Stepwise redesign of a small binder for a DUF3887 domain protein

The target is a DUF3887 domain-containing protein from Prevotellaceae.

Target sequence: MKKISIKDILKGVVAVIAAATLSSCGEKTQSEKVIKDFIETYSIHKDYSNINFSKIDSTFYLKQKDIAKMLENKAIKQIYNSNYKFPAYKDGDKLIFIKVDYVAADGKKHTQTFYLDKDIKTVVAVKEN

Starting binder sequence: MSKKDYEKFKKLYEEYRGMYVEYKTLEEFLAYLVKKAEKKGAKDGYEYLKNLPEKELEAFVDQ

Computed backbone of the complex, before any changes:
Amino acid sequence: MKKISIKDILKGVVAVIAAATLSSCGEKTQSEKVIKDFIETYSIHKDYSNINFSKIDSTFYLKQKDIAKMLENKAIKQIYNSNYKFPAYKDGDKLIFIKVDYVAADGKKHTQTFYLDKDIKTVVAVKEN
Amino acid sequence: MSKKDYEKFKKLYEEYRGMYVEYKTLEEFLAYLVKKAEKKGAKDGYEYLKNLPEKELEAFVDQ
């Protein structure tokens, strides 16, 4: 009879704890972190104040042509003029979306809708409202 | 609103709902477009939108 090592048991326990921890953080909290990190990394302003997030929601209705229109927007091109490559997207993919209000470092208010992948890891598109 | 006008705007809403997720109904989306038209100088935003051909209406939405 093969002994199960303590190391193998600990690996299993760690995996379960990590999964439970991710679930307990909630999709909204994870979305907020992804969006804050994105703004701090890729916005020409780098900083913000008075940030407020809407209720999180999802859609299957975004099309590639809609994303193209969003990303061709003058304000978005100016604000996110960086090395970020927006990921490939297929029509009908589930996206998580959240509306964000904030004041940029230049004192201007922005309302933007962020579209995230279903795993809440990547910004797929940003719409200036 | 006539049935013809309703179907025109319903088709438009279904086309754009993924981009305009903040508007949960056709009525909310149409109110937004009326306001946009009036901000751009239309005296009656609804009449302006009603009288646009489909291609020009789509171009207006995309502005």

Every structure and every outcome below is computed; none of it comes from a laboratory measurement.

What happens if M19, near the end of the binder's first helix, becomes glutamine, M19Q?

Prediction: M19Q is a much poorer predicted binder than the parent sequence, which here is the starting design, so M19 stays. In the parent, the M19 side chain rests against the target's D66 and M70, while its backbone hydrogen-bonds to Y115 and K127. With Q19, the model no longer settles on a trustworthy placement. A likely reason is that glutamine's polar side chain is a weaker partner for a greasy neighbor like M70.

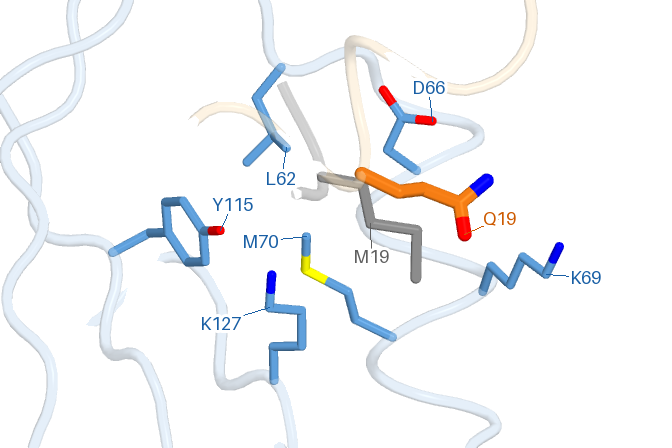
Close-up of M19Q, with the old side chain in gray, the new one in orange and target residues L62, D66, K69, M70, Y115 and K127 in blue. These views use one predicted model apiece and draw its polar contacts as dashes; a bond that most other predictions lack is treated as absent in the text.

One residue earlier on the same helix, what does a small hydroxyl do in place of no side chain at all, G18S?

Prediction: predicted binding is stronger with G18S, and S18 is carried into the parent sequence. G18 had only its backbone to offer, hydrogen-bonded to the target's Y115. S18 instead hydrogen-bonds to D66, a plausible use for a small polar group beside an acid. The whole pose also shifts, and the binder's Y20 and E22 gain contacts with K127 and T113, so the serine's own bond may be only part of the gain.

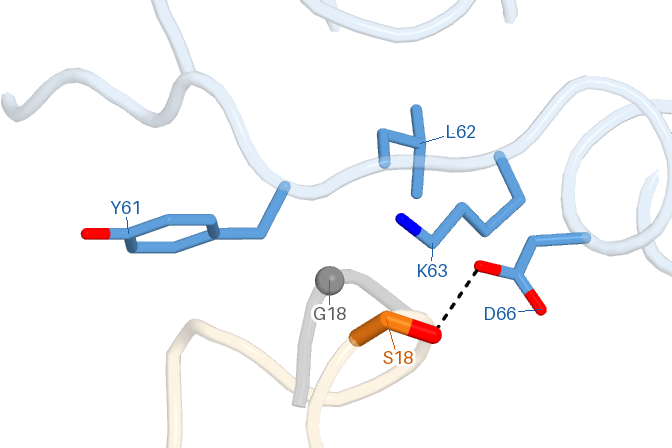
Close-up of G18S, with target residues Y61, L62, K63 and D66.

Can the loop after helix 1 and the neighboring helix 2 take three substitutions together: V21A, E22K and Y32D?

Prediction: this trio is strongly disfavored by the calculation, and the parent sequence is unchanged. Before the change, V21 sits against the target's T59 and F97, E22 pairs with K127 and also touches F97, T113 and N129, and Y32 lies on N129. Afterward the binder has no reliable placement. Reversing the charge at 22 sets lysine where K127 had an acidic partner, a probable source of trouble, but the step cannot separate the three.

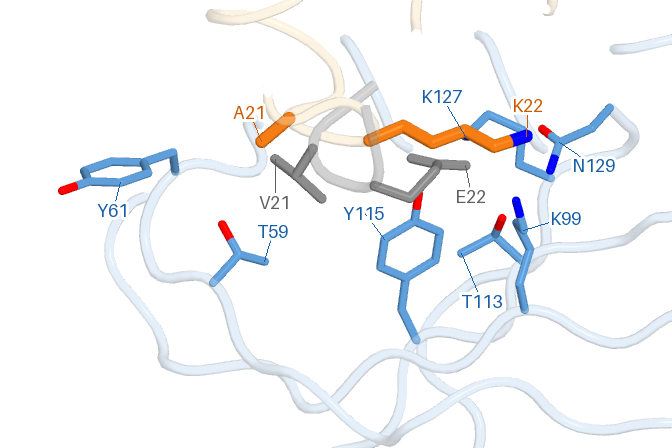
Close-up of V21A and E22K, laid onto the earlier design's pose, with target residues T59, Y61, K99, T113, Y115, K127 and N129.

What if Y32, on helix 2, is exchanged on its own for a larger aromatic, Y32W?

Prediction: predicted affinity decreases sharply, so Y32 is kept. The tyrosine packs against the target's N129, at the very end of the resolved contacts. With W32 the modelled complex loses its confident arrangement. Tryptophan is bulkier, and the space beside N129 may not accommodate it, though the contacts alone do not prove this.

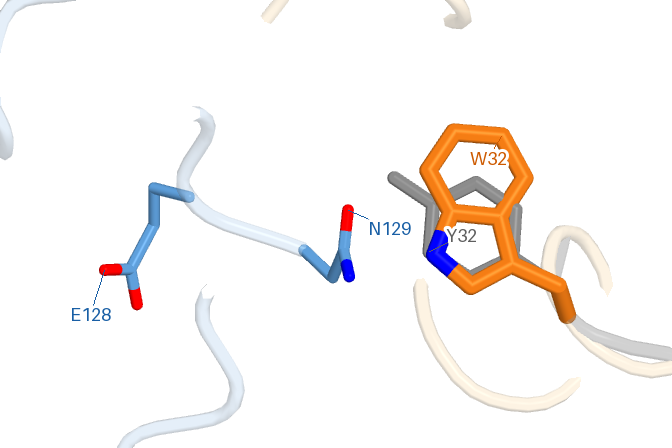
Close-up of Y32W, laid onto the earlier design's pose, with target residues E128 and N129.

Back in the loop, how does a rigid ring compare with a branched side chain at position 21, V21P?

Prediction: V21P is a far better predicted binder, and P21 joins S18 in the parent sequence. V21 touched the target's T59 and F97; P21 keeps both and adds Y115. Nearby, Y23 gains a hydrogen bond to N129 and S18 now touches Y61. Proline restricts the backbone, so it may help hold the loop in a shape that suits binding, while its ring offers a compact nonpolar surface to the aromatic residues.

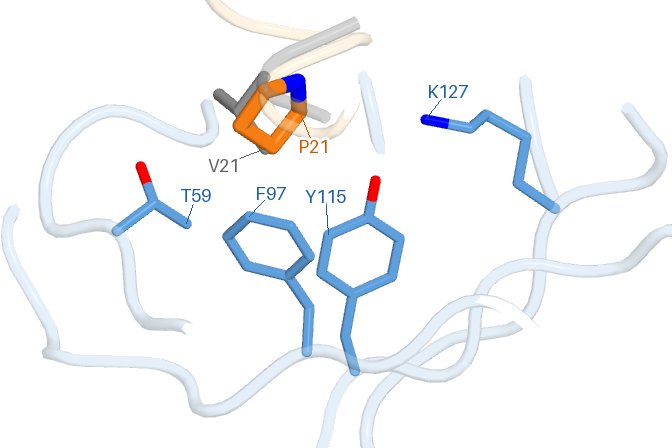
Close-up of V21P, with target residues T59, F97, Y115 and K127.

Does helix 1 gain from an aromatic at 19 combined with two charge reversals, K3E, E15K and M19F?

Prediction: the calculation sees essentially no difference, and the parent sequence stays as it is. Neither K3 nor E15 has a steady contact with the target, before or after. F19 still covers D66, K69 and M70 and adds K127, but its backbone bond to Y115 disappears, as do S18's contacts with Y61 and D66. Gains and losses may roughly cancel.

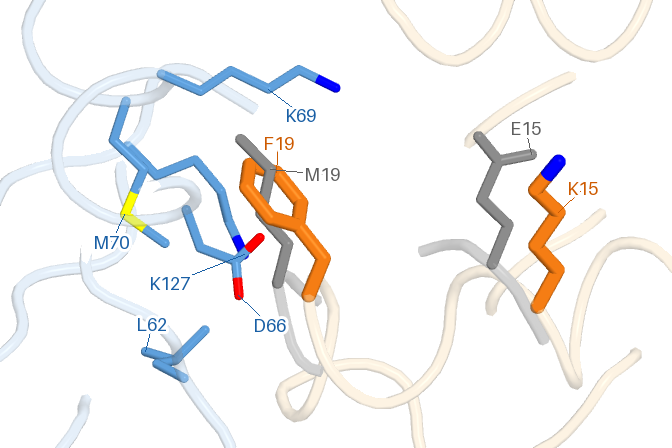
Close-up of M19F and E15K, with target residues L62, D66, K69, M70 and K127.

Y20, in the loop, lies against the target's K127. Would a larger aromatic do more there, Y20W?

Prediction: Y20W is a poorer predicted binder, so Y20 remains. W20 holds on to K127 and even reaches N129. Around it, however, Y23 loses its hydrogen bond to N129, E22 no longer packs on T113, and S18 comes away from Y61. The larger ring seems to win its extra contact at its neighbors' expense.

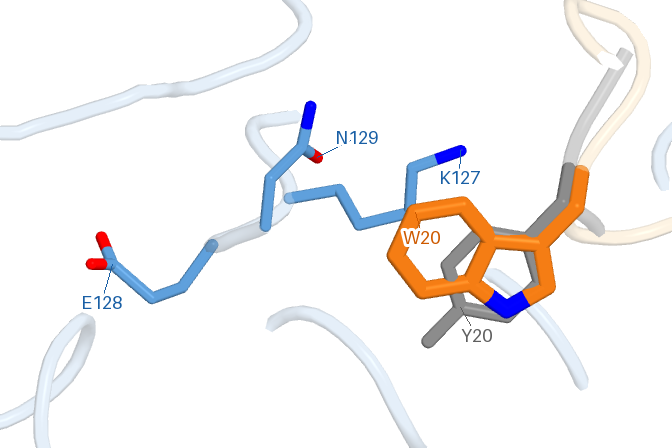
Close-up of Y20W, with target residues K127, E128 and N129.

Y16, on helix 1, makes only glancing contact with the target's K69. What does a positive charge do there, Y16K?

Prediction: the substitution is predicted to bind more weakly, and Y16 stays. K16 ends up near K69, and two positive charges repel, which is the simplest explanation. S18 also loses its hydrogen bond to D66, and the backbone at M19 lets go of Y115.

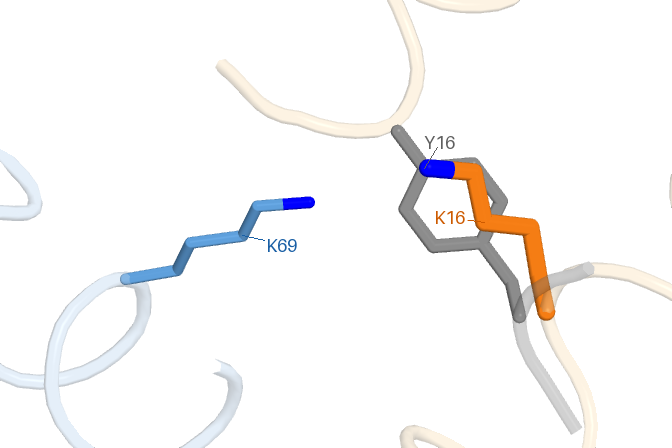
Close-up of Y16K, with target residue K69.

How much does the length of the acid at position 22 matter, E22D?

Prediction: predicted binding is far weaker, and E22 is retained. In the parent, E22 forms a salt bridge with the target's K127, hydrogen-bonds to T113, Y115 and N129, and packs on F97 and T113. Aspartate has the same charge but is one carbon shorter, and the model finds no dependable pose for it. Charge alone is apparently not enough; the side chain probably also needs glutamate's reach.

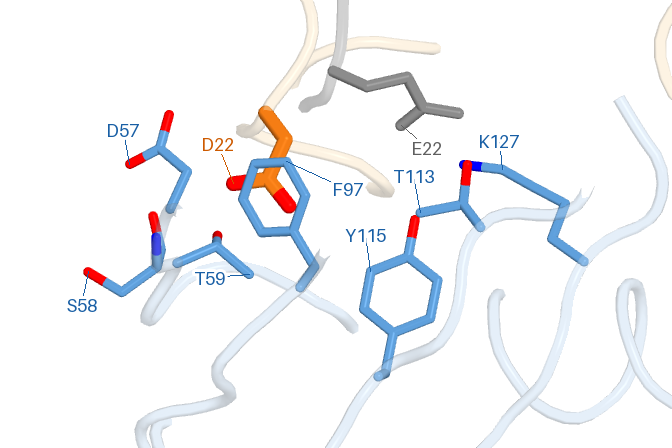
Close-up of E22D, laid onto the earlier design's pose, with target residues D57, S58, T59, F97, T113, Y115 and K127.

At position 19, can a different nonpolar side chain replace methionine, M19L?

Prediction: M19L is disfavored by the calculation, so M19 remains. L19 still packs on the target's D66 and M70 but loses K69, along with the backbone bond to Y115. S18's contacts with Y61 and D66 go too. Leucine is nonpolar like methionine but shorter and branched, which may explain why it covers less of this surface.

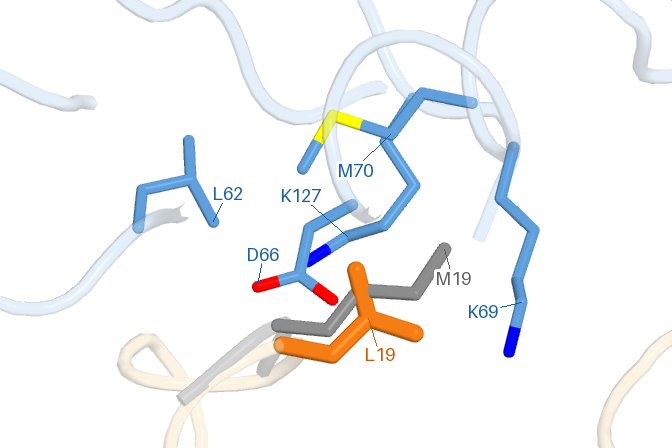
Close-up of M19L, with target residues L62, D66, K69, M70 and K127.

What if the loop trades two charged residues for greasy ones and gains an acid between them, E22L, Y23D and K24L?

Prediction: the triple change is a much poorer predicted binder, and the parent sequence stands. It removes E22's salt bridge with the target's K127 and K24's salt bridge with D57, and replaces the Y23 side chain that bonded to N129. No confident complex remains. Leucine cannot form a salt bridge, so lost charge pairing is a reasonable suspect, but no single substitution can be blamed.

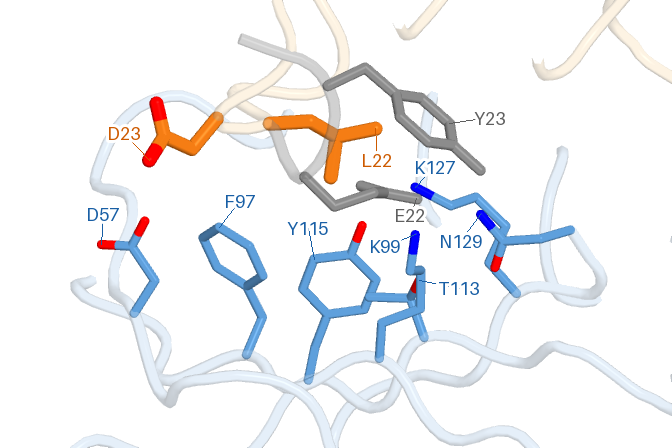
Close-up of E22L and Y23D, laid onto the earlier design's pose, with target residues D57, F97, K99, T113, Y115, K127 and N129.

Can three contact positions become larger or more polar at once, S18R, P21H and Y32H?

Prediction: predicted affinity decreases, and S18, P21 and Y32 are all kept. Several new contacts look attractive: R18 forms a salt bridge with the target's D66, H21 hydrogen-bonds to Y115, and H32 still touches N129. Yet R18 also sits near K65, a like charge, M19 loses D66, and E22 loses its bond to N129. The repulsion may contribute, but the effects cannot be disentangled.

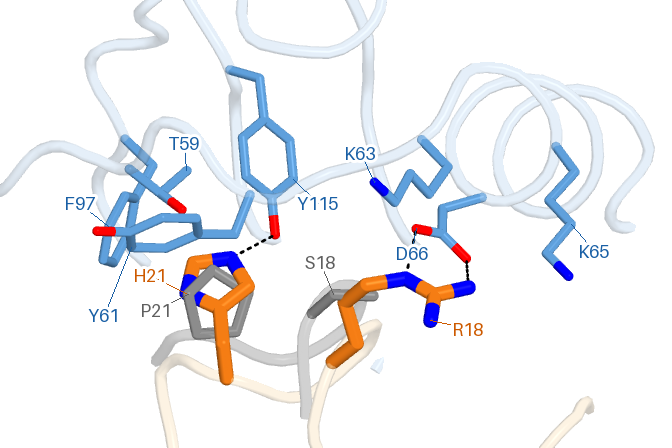
Close-up of S18R and P21H, with target residues T59, Y61, K63, K65, D66, F97 and Y115.

What do two phenylalanines on helix 1 and a serine in the loop do together, Y16F, M19F and Y20S?

Prediction: this combination is strongly disfavored, so the parent sequence carries on unchanged. Y20's packing on the target's K127 is the clearest thing at risk, since serine is far too small to replace a tyrosine ring. The model gives no confident pose from which to check. M19F was about neutral in its earlier company, which hints that the trouble may lie elsewhere in the trio.

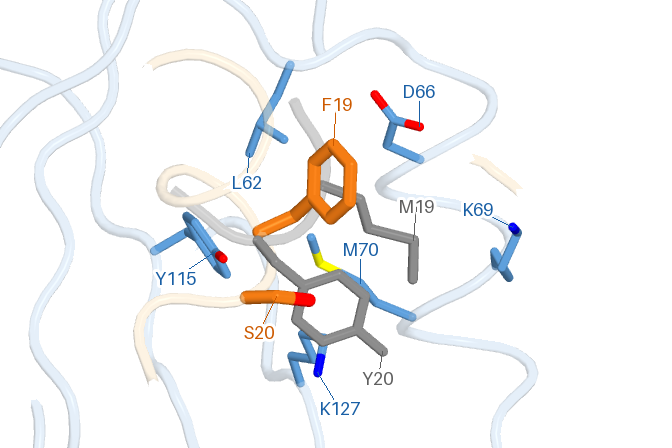
Close-up of M19F and Y20S, with target residues L62, D66, K69, M70, Y115 and K127.

Could an acid at 20 pair with the target's K127, alongside two further aromatic changes, Y20E, Y23F and Y32H?

Prediction: predicted binding is much weaker, and all three tyrosines stay. On paper, E20 carries a charge that suits K127, but the binder is no longer placed with any certainty. Y23F removes the hydroxyl, and with it the means of keeping that side chain's hydrogen bond to N129. That loss may matter, though the three changes cannot be told apart.

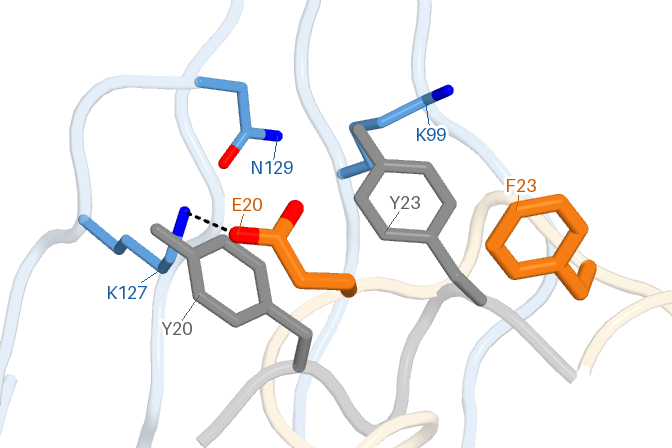
Close-up of Y20E and Y23F, with target residues K99, K127 and N129.

What if position 19 turns positive, while the loop and helix 4 change too, M19R, Y20W and D62E?

Prediction: the trio is a far poorer predicted binder, and none of it is kept. R19 gains a salt bridge with the target's D66 but lies close to K69, a like charge, and no longer packs on M70. W20 still covers K127. E62 keeps D62's salt bridge with K69 but not its packing. Repulsion at K69 is a plausible cost, and Y20W was already unfavorable alone.

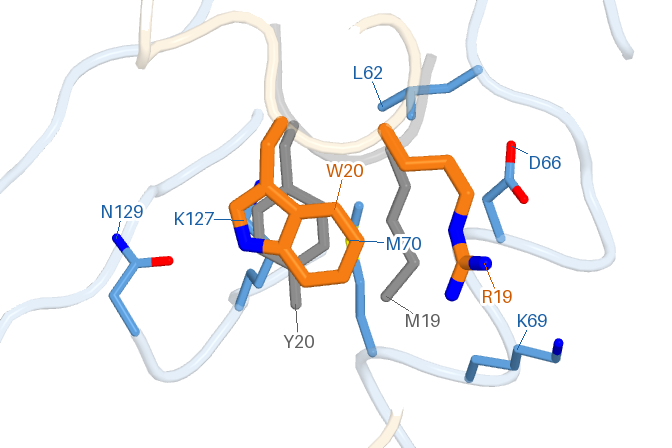
Close-up of M19R and Y20W, with target residues L62, D66, K69, M70, K127 and N129.

Finally, what does tyrosine do at 19, together with E15K on the same helix and K39R on helix 2?

Prediction: the combination is favored by the calculation, and E15K, M19Y and K39R all enter the parent sequence. Y19 packs on the target's D66, K69 and M70 and adds K127, though its backbone gives up Y115 and S18 loses its contacts with Y61 and D66. R39's side chain now hydrogen-bonds to the backbone of N129, where K39 made only slight contact. Position 15 still touches nothing steadily. Arginine's broad, polar end group may help, but the step does not isolate it from the tyrosine.

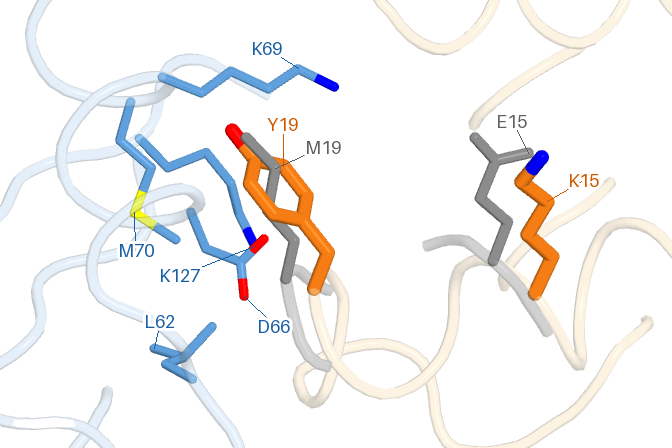
Close-up of M19Y and E15K, with target residues L62, D66, K69, M70 and K127.

The overall best design is therefore the starting binder with E15K, G18S, M19Y, V21P and K39R, and it is predicted to bind far more tightly than the start.

Final binder sequence: MSKKDYEKFKKLYEKYRSYYPEYKTLEEFLAYLVKKAERKGAKDGYEYLKNLPEKELEAFVDQ

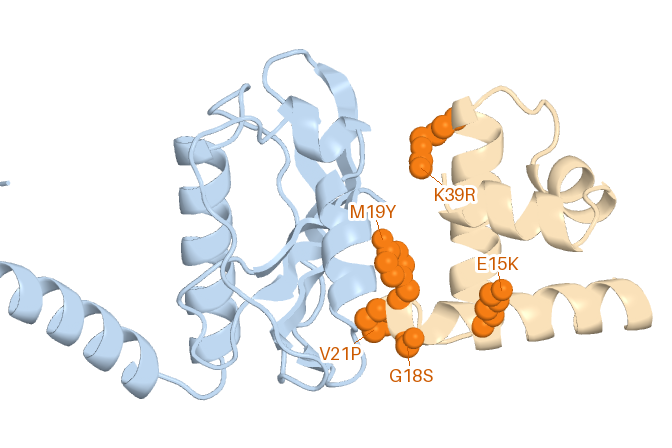
The whole final complex, with the target in pale blue, the binder in pale orange and the side chains that differ from the start as orange spheres.

What does this target want from a binder? The predictions favor a loop that meets its strands with a precise mix of shapes and charges. At 21, proline suits the surface formed by T59, F97 and Y115. At 22, they favor glutamate, opposite K127; even aspartate fails. K24 pairs with D57, and Y23 bonds to N129, though both were tested only in groups.

Position 19 calls for a side chain that covers D66, K69 and M70. Glutamine and leucine do worse alone, arginine fails in company, and tyrosine appears in the best design, though its own share is unproven. Tyrosine is also favored at 20, against K127, and at 32, against N129, where tryptophan is worse in both places. Serine at 18 helped when it arrived, even though its contacts are absent from the final model.

The main things to avoid are positive charge near K69, shown most clearly by Y16K, and any trade of E22. A new contact is not enough by itself: several substitutions gained one and were still predicted to bind more weakly.